The binder covers a largely hydrophobic stretch of strands and loops, dotted with charged side chains, on an outer membrane protein beta-barrel domain-containing protein from Aliivibrio. All the structures and binding outcomes described here come from computation, not measurement.

Target sequence: MNKSAFRLATLLIGLLSTPTYANDIGHLYFGAELSINNETKLNGFLVPLSEVSDIGYNAHLGFLFHTHELVHLGIEAEYRQLGQSNHSNVMIYKGSATFINIKPKFVNSNTQLYSAVLLGIGKVDSHFQTYDATMNYRSTGYQYGIEVGYDFKSGISSFLGYKALKIDEKIIELTSAGPYAGMSYSF

Starting minibinder, 64 residues: SDDDDEIDDLLQLTLIALMILLVQLYRAKEATGGKDPVIVASFYAARRAIAAYSDELDRRAAAK

Predicted complex (target, then binder):
């Protein structure tokens, strides 16, 4: 093992194992979400296709920096299963994605309620299937959204939000947008 | 090469666009009860084009 890599890993493990230190600068958090009623729009030639996807699942791991008393900055890695949309039983779309998100979180010491904005960039893996062919395509995507939630004193948070994902590849455009709900735990 | 990667990317995107078009042609075919010969012919032509693009992508992948 490279000495520098070992020292970095040891430092990161040490930071993760000291909750008091995490509260001074910031803290780790992870969460999981369900995405429901996501509308998947596919635009190629003529009129866009639009169908509601089945249930999607998201998971994330991040660090929330206590940058300001009213605004904390989250940086997180997120994995999304976008679900499956069925277009007239002729074509099925399935998608998954990995994002890096920036998440400004607006807090107030007088309440445990918060709001947040989500902005992310990542890679989207799309699967298109017809009777005659399948196609897997990886592209760069962007997402943005808003979230409101409640930070319980136990370190658990619950939240609701709405986010949209967009891919724009030459002659193809895909969007997936809808509400989500989830829970997170802060270390 | 960079040129081959661009050609493959274009072929892949064209195949996806044809799949999207196939859905639109299917909906038009169903809306006319399968009785518009131009729409029906176009639907089956799109199916043949999809197969051809898929075969070409397979051929190019095997040659690498």
């Amino acid at each position: 093992m490279n000495k520098s890599a070992f020292r970095l890993a040891t430092l990161l493990i040490g930071l993760l194992s000291t909750p008091t230190y995490a509260n001074d600068i910031g803290h780790l958090y992870f969460g999981a979400e369900l995405s429901i009623n996501n509308e998947t729009k596919l635009n190629g030639f003529l009129v866009p296709l639009s169908e509601v996807s089945d249930i999607g699942y998201n998971a994330h791991l991040g660090f929330l920096f206590h940058t300001h008393e009213l605004v904390h900055l989250g940086i997180e890695a997120e994995y999304r299963q976008l679900g499956q949309s069925n277009h007239s039983n002729v074509m099925i779309y399935k998608g998954s994605a990995t994002f890096i998100n920036i998440k400004p979180k607006f807090v107030n010491s007088n309440t445990q309620l918060y709001s947040a904005v989500l902005l992310g960039i990542g890679k989207v893996d799309s699967h298109f299937q017809t009777y005659d062919a399948t196609m897997n395509y990886r592209s760069t995507g962007y997402q943005y959204g808003i979230e409101v939630g409640y930070d319980f004193k136990s370190g658990i948070s619950s939240f609701l939000g709405y986010k949209a994902l967009k891919i724009d590849e030459k002659i193809i455009e895909l969007t997936s947008a809808g509400p989500y709900a989830g829970m997170s735990y802060s270390f | 090469s960079d040129d081959d990667d661009e050609i493959d990317d274009l072929l892949q995107l064209t195949l996806i666009a044809l799949m999207i078009l196939l859905v639109q042609l299917y909906r038009a075919k169903e809306a006319t009860g399968g009785k518009d010969p131009v729409i029906v012919a176009s639907f089956y032509a799109a199916r043949r084009a999809i197969a051809a693009y898929s075969d070409e992508l397979d051929r190019r992948a095997a040659a690498k």

The binder's first helix supplies most of the interface. It runs from the target's Tyr137 and Lys170, past Met135, Phe128 and Phe45, to Val90 and Glu51. From the second helix, the binder's Arg47 and Ile50 reach target Asp132. Every replacement is made in the binder, and each design is built on the running best and compared with it.

What happens when the starting design receives I16V and L21Q, both in the first helix?

Prediction: The pair is predicted to be neutral, and the start remains the running best. Valine, a carbon shorter than isoleucine, keeps the target's Phe128, Met135 and Ile172 but loses Tyr137. The polar Gln21 only grazes target Phe45 and Leu46, whereas leucine rested against Phe45. These hydrophobic contacts seem to allow some slack.

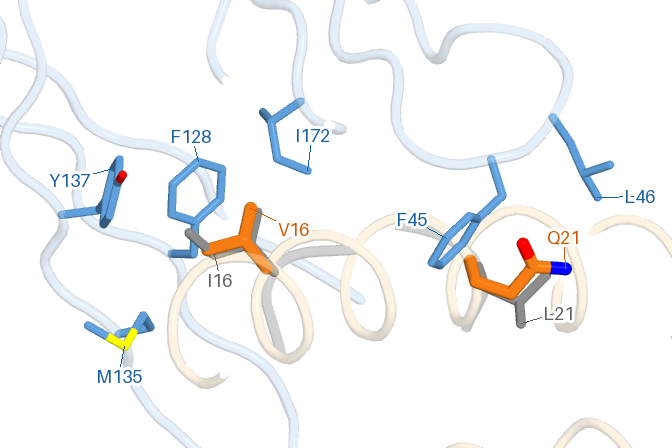
I16V and L21Q near target Phe45, Leu46, Phe128, Met135, Tyr137 and Ile172, with old side chains gray, new ones orange and target residues blue. Throughout, dashed lines are the polar contacts of just the one model drawn; the text goes by what most predictions agree on, which may be fewer bonds.

How does I16V fare when paired with R47M in the second helix?

Prediction: This combination is predicted to be severely damaging and is dropped. No reliable binding arrangement emerges, so the new contacts are unknown. Methionine cannot form the salt bridge that Arg47 makes with target Asp132. Losing it while also trimming the hydrophobic Ile16 may be more than this interface can absorb.

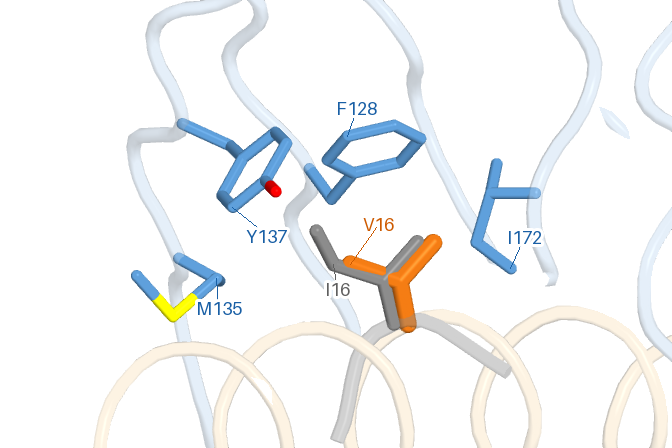
I16V beside target Phe128, Met135, Tyr137 and Ile172.

What do L13M and Q24Y do to the first helix's contacts?

Prediction: They are predicted to be tolerated without gain, so the start stays. Met13 still touches target Tyr137 but trades Lys170 and Ile171 for Glu169 and Ile172. Tyr24 preserves glutamine's hydrogen bond to the target's Val47 backbone and lays its ring against Phe45, Val47 and Leu49. Binder Asp9 loses its packing with Tyr137, so gains and losses may cancel.

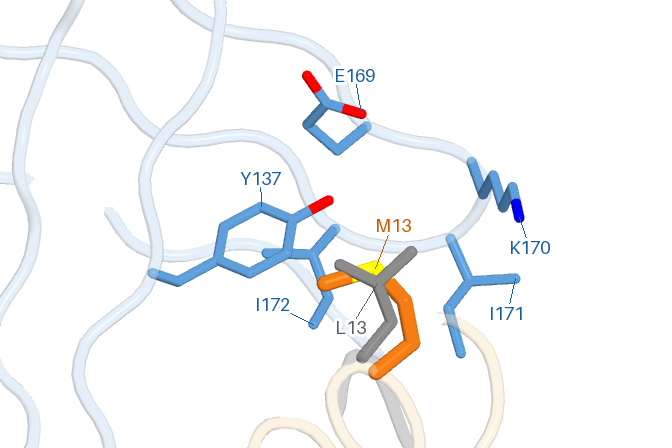
L13M among target Tyr137, Glu169, Lys170, Ile171 and Ile172.

What is the effect of Q24N together with F43Y in the second helix?

Prediction: The design is predicted to be beneficial and becomes the running best. The shorter Asn24 keeps the backbone hydrogen bond to target Val47 and now nestles against that residue, while binder Leu21 gains target Leu46. Neither side chain at position 43 makes lasting contact with the target. A closer fit at the loop is a plausible cause, though Tyr43 could contribute indirectly.

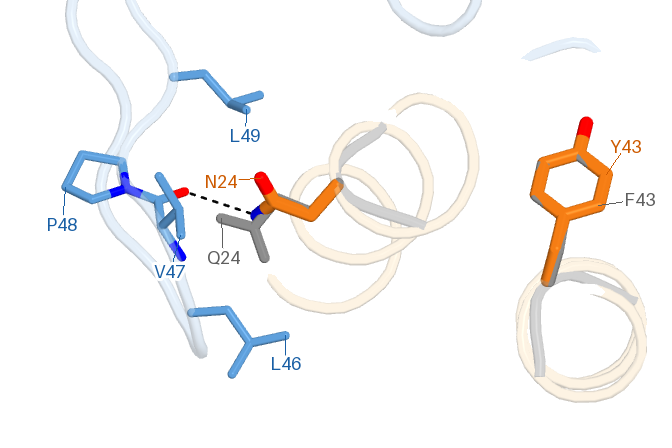
Q24N and F43Y, with target Leu46, Val47, Pro48 and Leu49.

What follows from introducing two charges with L13K and N24D?

Prediction: These replacements are predicted to be advantageous, and both are carried forward. Lys13 stays against the target's Tyr137 and Ile171, gives up leucine's contacts with Lys170 and Ile172, and forms a salt bridge with Glu169. Asp24 engages target Val47 just as asparagine did. Although binder Asp9 loses its bridge to target Lys170, the result suggests that position 13 can use a polar tip.

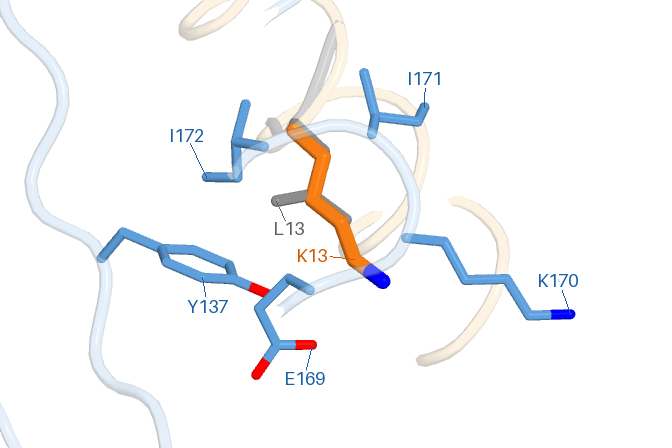
L13K with target Tyr137, Glu169, Lys170, Ile171 and Ile172.

How does the binder respond to M19Y and L57Y, a tyrosine in each helix?

Prediction: A strongly deleterious effect is predicted, and neither is kept. Tyr19 retains methionine's contacts with target Met91, Phe128, Thr130, Ala133 and Thr134 and adds Met135, which Tyr57 also presses against more fully than leucine did. However, binder Asp9 loses its hydrogen bond to target Tyr137, and Lys13 its packing with Glu169. The rigid rings may disturb the helix's seating even as they add contact.

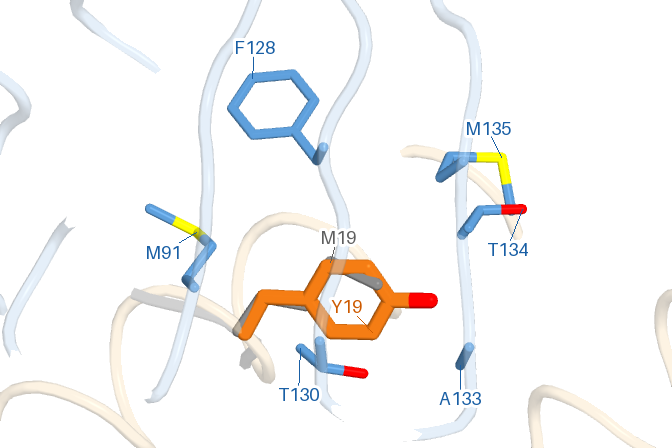
M19Y against target Met91, Phe128, Thr130, Ala133, Thr134 and Met135.

What about K13Q, accompanied by A41E in the second helix?

Prediction: This pair is predicted to be beneficial, giving a new running best. Gln13 exchanges lysine's salt bridge for hydrogen bonds to the target's Tyr137 and Glu169 and to the backbone of Ile171 and Ile172. An amide both donates and accepts hydrogen bonds, which suits this mixture of partners. Position 41 has no persistent target contact before or after, so Gln13 is the likelier contributor, although it is not tested alone.

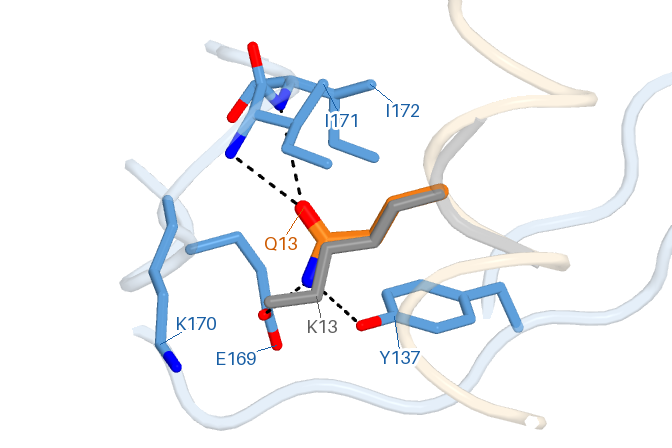
K13Q beside target Tyr137, Glu169, Lys170, Ile171 and Ile172.

What results from Q13E and A17Y, one helical turn apart?

Prediction: The design is predicted to be highly damaging and is set aside. Glu13 still hydrogen-bonds to target Tyr137 and the nearby backbone, but it loses the bond to Glu169 and places a negative charge beside that acid. Tyr17 meets target Ile171, whereas the small alanine sat against Phe45. Binder Asp9 also lets go of Tyr137. Repulsion, bulk or both could be responsible.

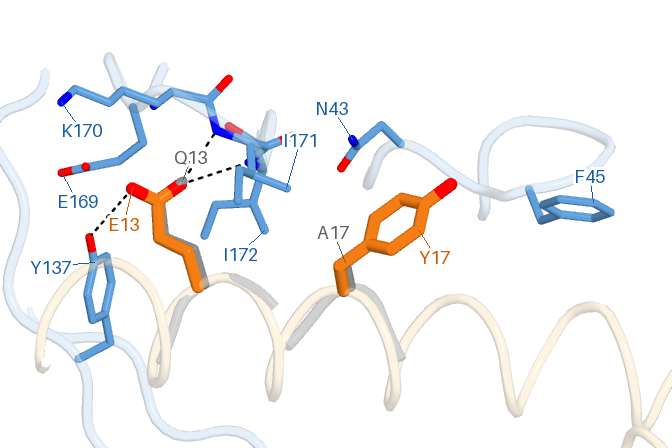
Q13E and A17Y near target Asn43, Phe45, Tyr137, Glu169, Lys170, Ile171 and Ile172.

How do the conservative replacements Y26F and R47K compare with the running best?

Prediction: Their effect is predicted to be neutral, and they are not adopted. Phe26 lies against target Ser88 and Val90 as tyrosine did, suggesting that the hydroxyl is dispensable. Lys47 maintains the salt bridge to target Asp132 without arginine's additional packing. An aromatic ring and a positive charge appear to be the useful features.

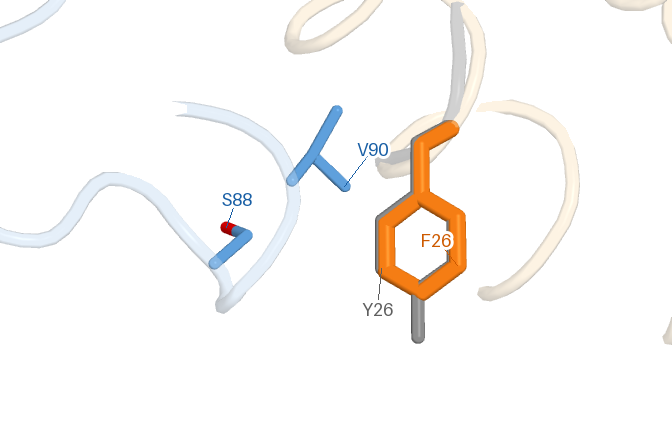
Y26F next to target Ser88 and Val90.

What happens with Q13I and I20T, both in the first helix?

Prediction: They are predicted to be deleterious, leaving the running best in place. Ile13 touches the target's Tyr137, Ile171 and Ile172, but its hydrocarbon side chain makes none of glutamine's hydrogen bonds. The smaller, more polar Thr20 keeps target Leu49 and Met91 while losing Leu42 and Asn43. Either loss could account for the decline.

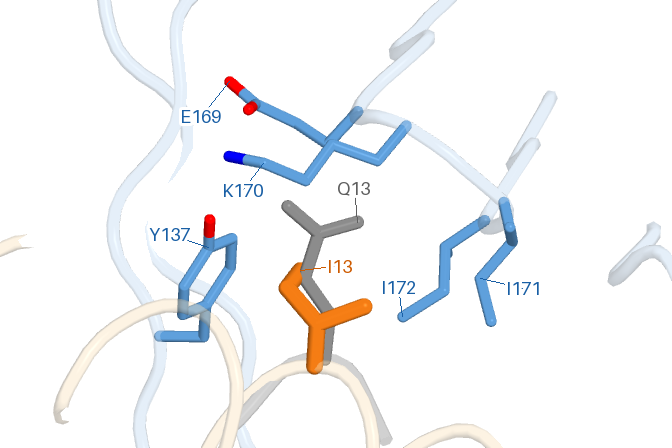
Q13I among target Tyr137, Glu169, Lys170, Ile171 and Ile172.

What is the outcome of D24N combined with A45S in the second helix?

Prediction: Both together are predicted to be tolerated, with no advantage, so the running best stands. Asn24 reproduces aspartate's packing and backbone hydrogen bond at target Val47, and binder position 45 has no stable contact either way. The charge at position 24 therefore seems unimportant, which points to Lys13 as the more probable source of the earlier gain from L13K and N24D.

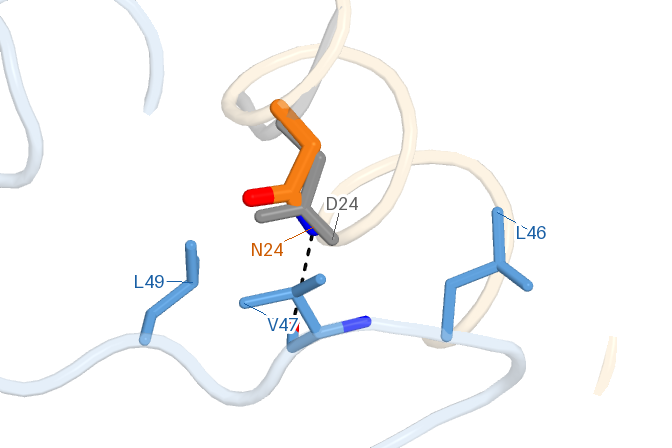
D24N with target Leu46, Val47 and Leu49.

How does the design fare with Q13L and D24Q, which restore two starting residues?

Prediction: The reversal is predicted to be damaging and is not kept. Leu13 contacts target Tyr137 and Lys170 but forfeits glutamine's hydrogen bonds. Gln24 still bonds to the target's Val47 backbone but no longer sits snugly against that residue. Binder Asp9 regains its salt bridge with Lys170, apparently too little compensation. Since Glu41 and Tyr43 remain, positions 13 and 24 together seem to account for at least part of the earlier gains.

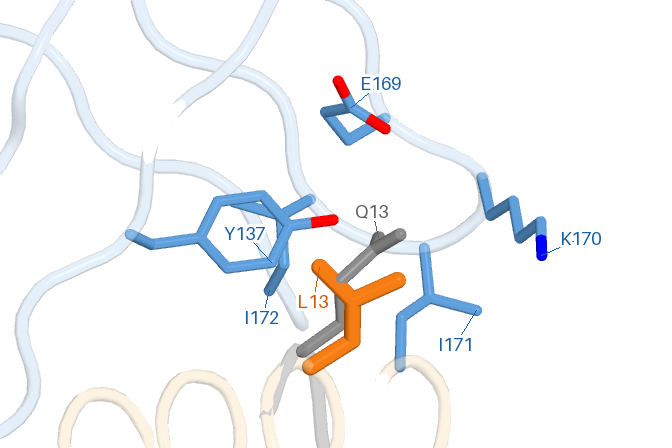
Q13L beside target Tyr137, Glu169, Lys170, Ile171 and Ile172.

What do A17P and L22F do in the middle of the first helix?

Prediction: They are predicted to be severely deleterious and are discarded. The complex cannot be modelled with confidence. Previously, Ala17 touched target Phe45, and Leu22 touched Val90 and Thr130. Proline lacks the backbone NH needed for helical hydrogen bonding and may kink the main binding helix, though the larger Phe22 could also fit poorly.

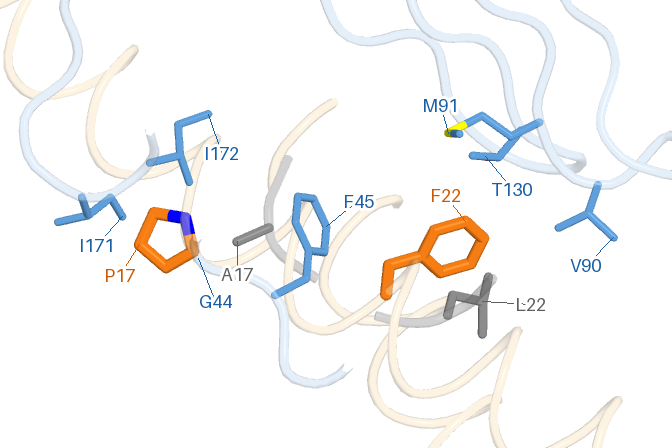
A17P and L22F with target Gly44, Phe45, Val90, Met91, Thr130, Ile171 and Ile172.

What comes of M19F and Y26M, which move an aromatic ring along the first helix?

Prediction: The exchange is predicted to be very damaging, so the running best is unchanged. The binder shifts on the target, and its Asp9 loses hold of Tyr137. Phe19 adds target Met91 and Met135 to methionine's contacts, while Met26 keeps Val90 and trades Ser88 for Thr130 and Tyr131. Both designs with a ring at position 19 fare badly, suggesting that flexible methionine fits better, although each carries a second replacement.

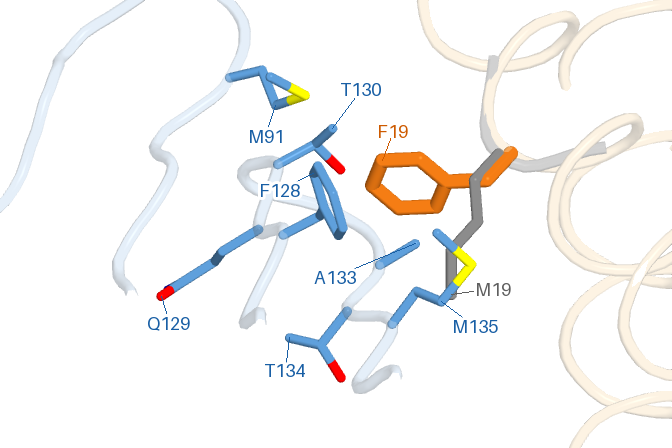
M19F, with the old binder laid onto the new pose, near target Met91, Phe128, Thr130, Ala133, Thr134 and Met135.

What is the effect of Q12E and L15A in the first helix?

Prediction: A large deleterious effect is predicted, and neither replacement is retained. Glu12 still meets target Met135 and Tyr137, and Ala15 still meets Met135, so the direct contacts explain little. Binder Gln13 does lose its hydrogen bond to target Glu169. Alanine probably covers less of Met135, and a charge may be costly beside this hydrophobic surface.

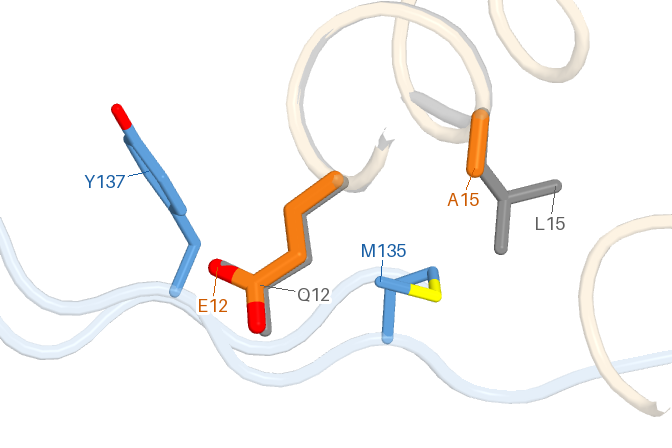
Q12E and L15A against target Met135 and Tyr137.

How does the binder respond to the hydrophobic replacements I16M and L18I?

Prediction: This design is predicted to be greatly damaging and is dropped. It yields no dependable model of the complex. Ile16 had fitted among target Phe128, Met135, Tyr137 and Ile172, with Leu18 against Phe45. Because branched valine was tolerated at position 16 in one pairing, shape may matter there. Isoleucine also favors helices less than leucine does, so the cause remains open.

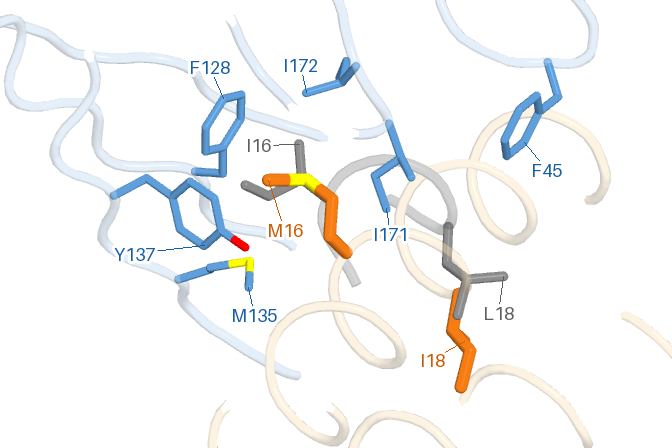
I16M and L18I near target Phe45, Phe128, Met135, Tyr137, Ile171 and Ile172.

What happens when I20V is paired with R47M?

Prediction: The pair is predicted to be deleterious, and the running best holds. Like threonine, Val20 keeps target Leu49 and Met91 but loses Leu42 and Asn43, suggesting that isoleucine's reach is useful. Met47 only brushes target Asp132, and the salt bridge is gone. The decline is milder than with I16V and R47M, so the effect of losing that bridge may depend on the rest of the interface.

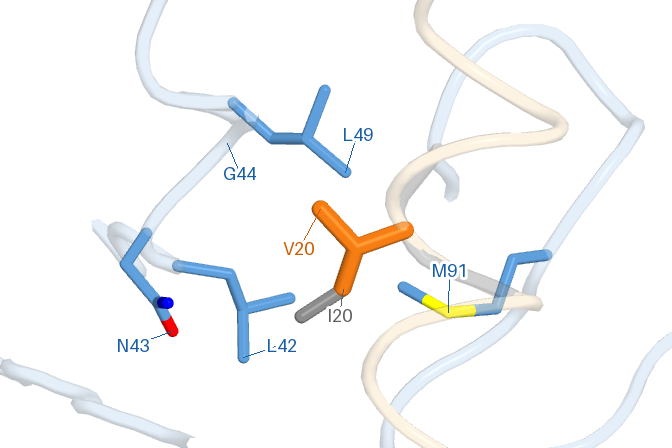
I20V with target Leu42, Asn43, Gly44, Leu49 and Met91.

The best design overall is the one produced by K13Q and A41E. It differs from the start by L13Q, Q24D, A41E and F43Y and is predicted to bind far better, with a confidently modelled interface.

Final sequence: SDDDDEIDDLLQQTLIALMILLVDLYRAKEATGGKDPVIVESYYAARRAIAAYSDELDRRAAAK

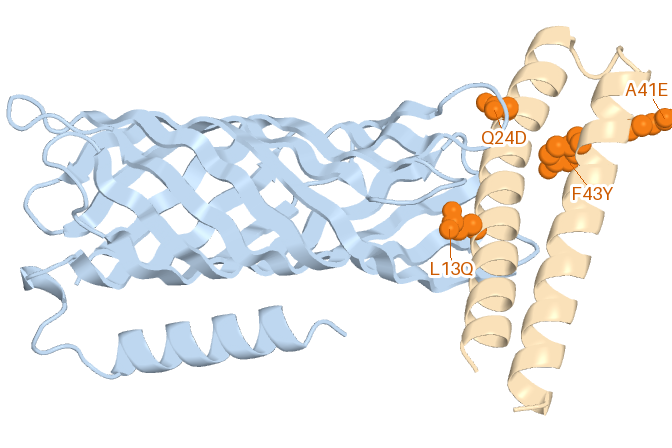
The whole final complex, with the target pale blue, the binder pale orange and the side chains that differ from the start as orange spheres.

For this target, the predictions favor an unbroken helix with a hydrophobic center: the binder's Leu15 and Ile16 at target Met135, Met19 at Phe128 and Thr130, Ile20 reaching Leu42 and Leu49, and a small Ala17 at Phe45. Polar anchors flank that center. Glutamine is favored at binder position 13, where it bonds with target Tyr137, Glu169 and the loop backbone, and a short aspartate or asparagine at position 24, against target Val47. Tyrosine or phenylalanine suits position 26, and arginine or lysine at position 47 pairs with target Asp132. Binder Asp9 and Arg27 also form polar contacts, with target Tyr137 and Glu51 respectively, but neither is varied.

The predictions disfavor acidic or purely hydrophobic side chains at binder position 13, proline or a bulky ring at 17, aromatics at 19, smaller residues at 15 or 20, an acid at 12, and methionine at 16 or 47. Because all these replacements come in pairs, each individual preference remains an inference.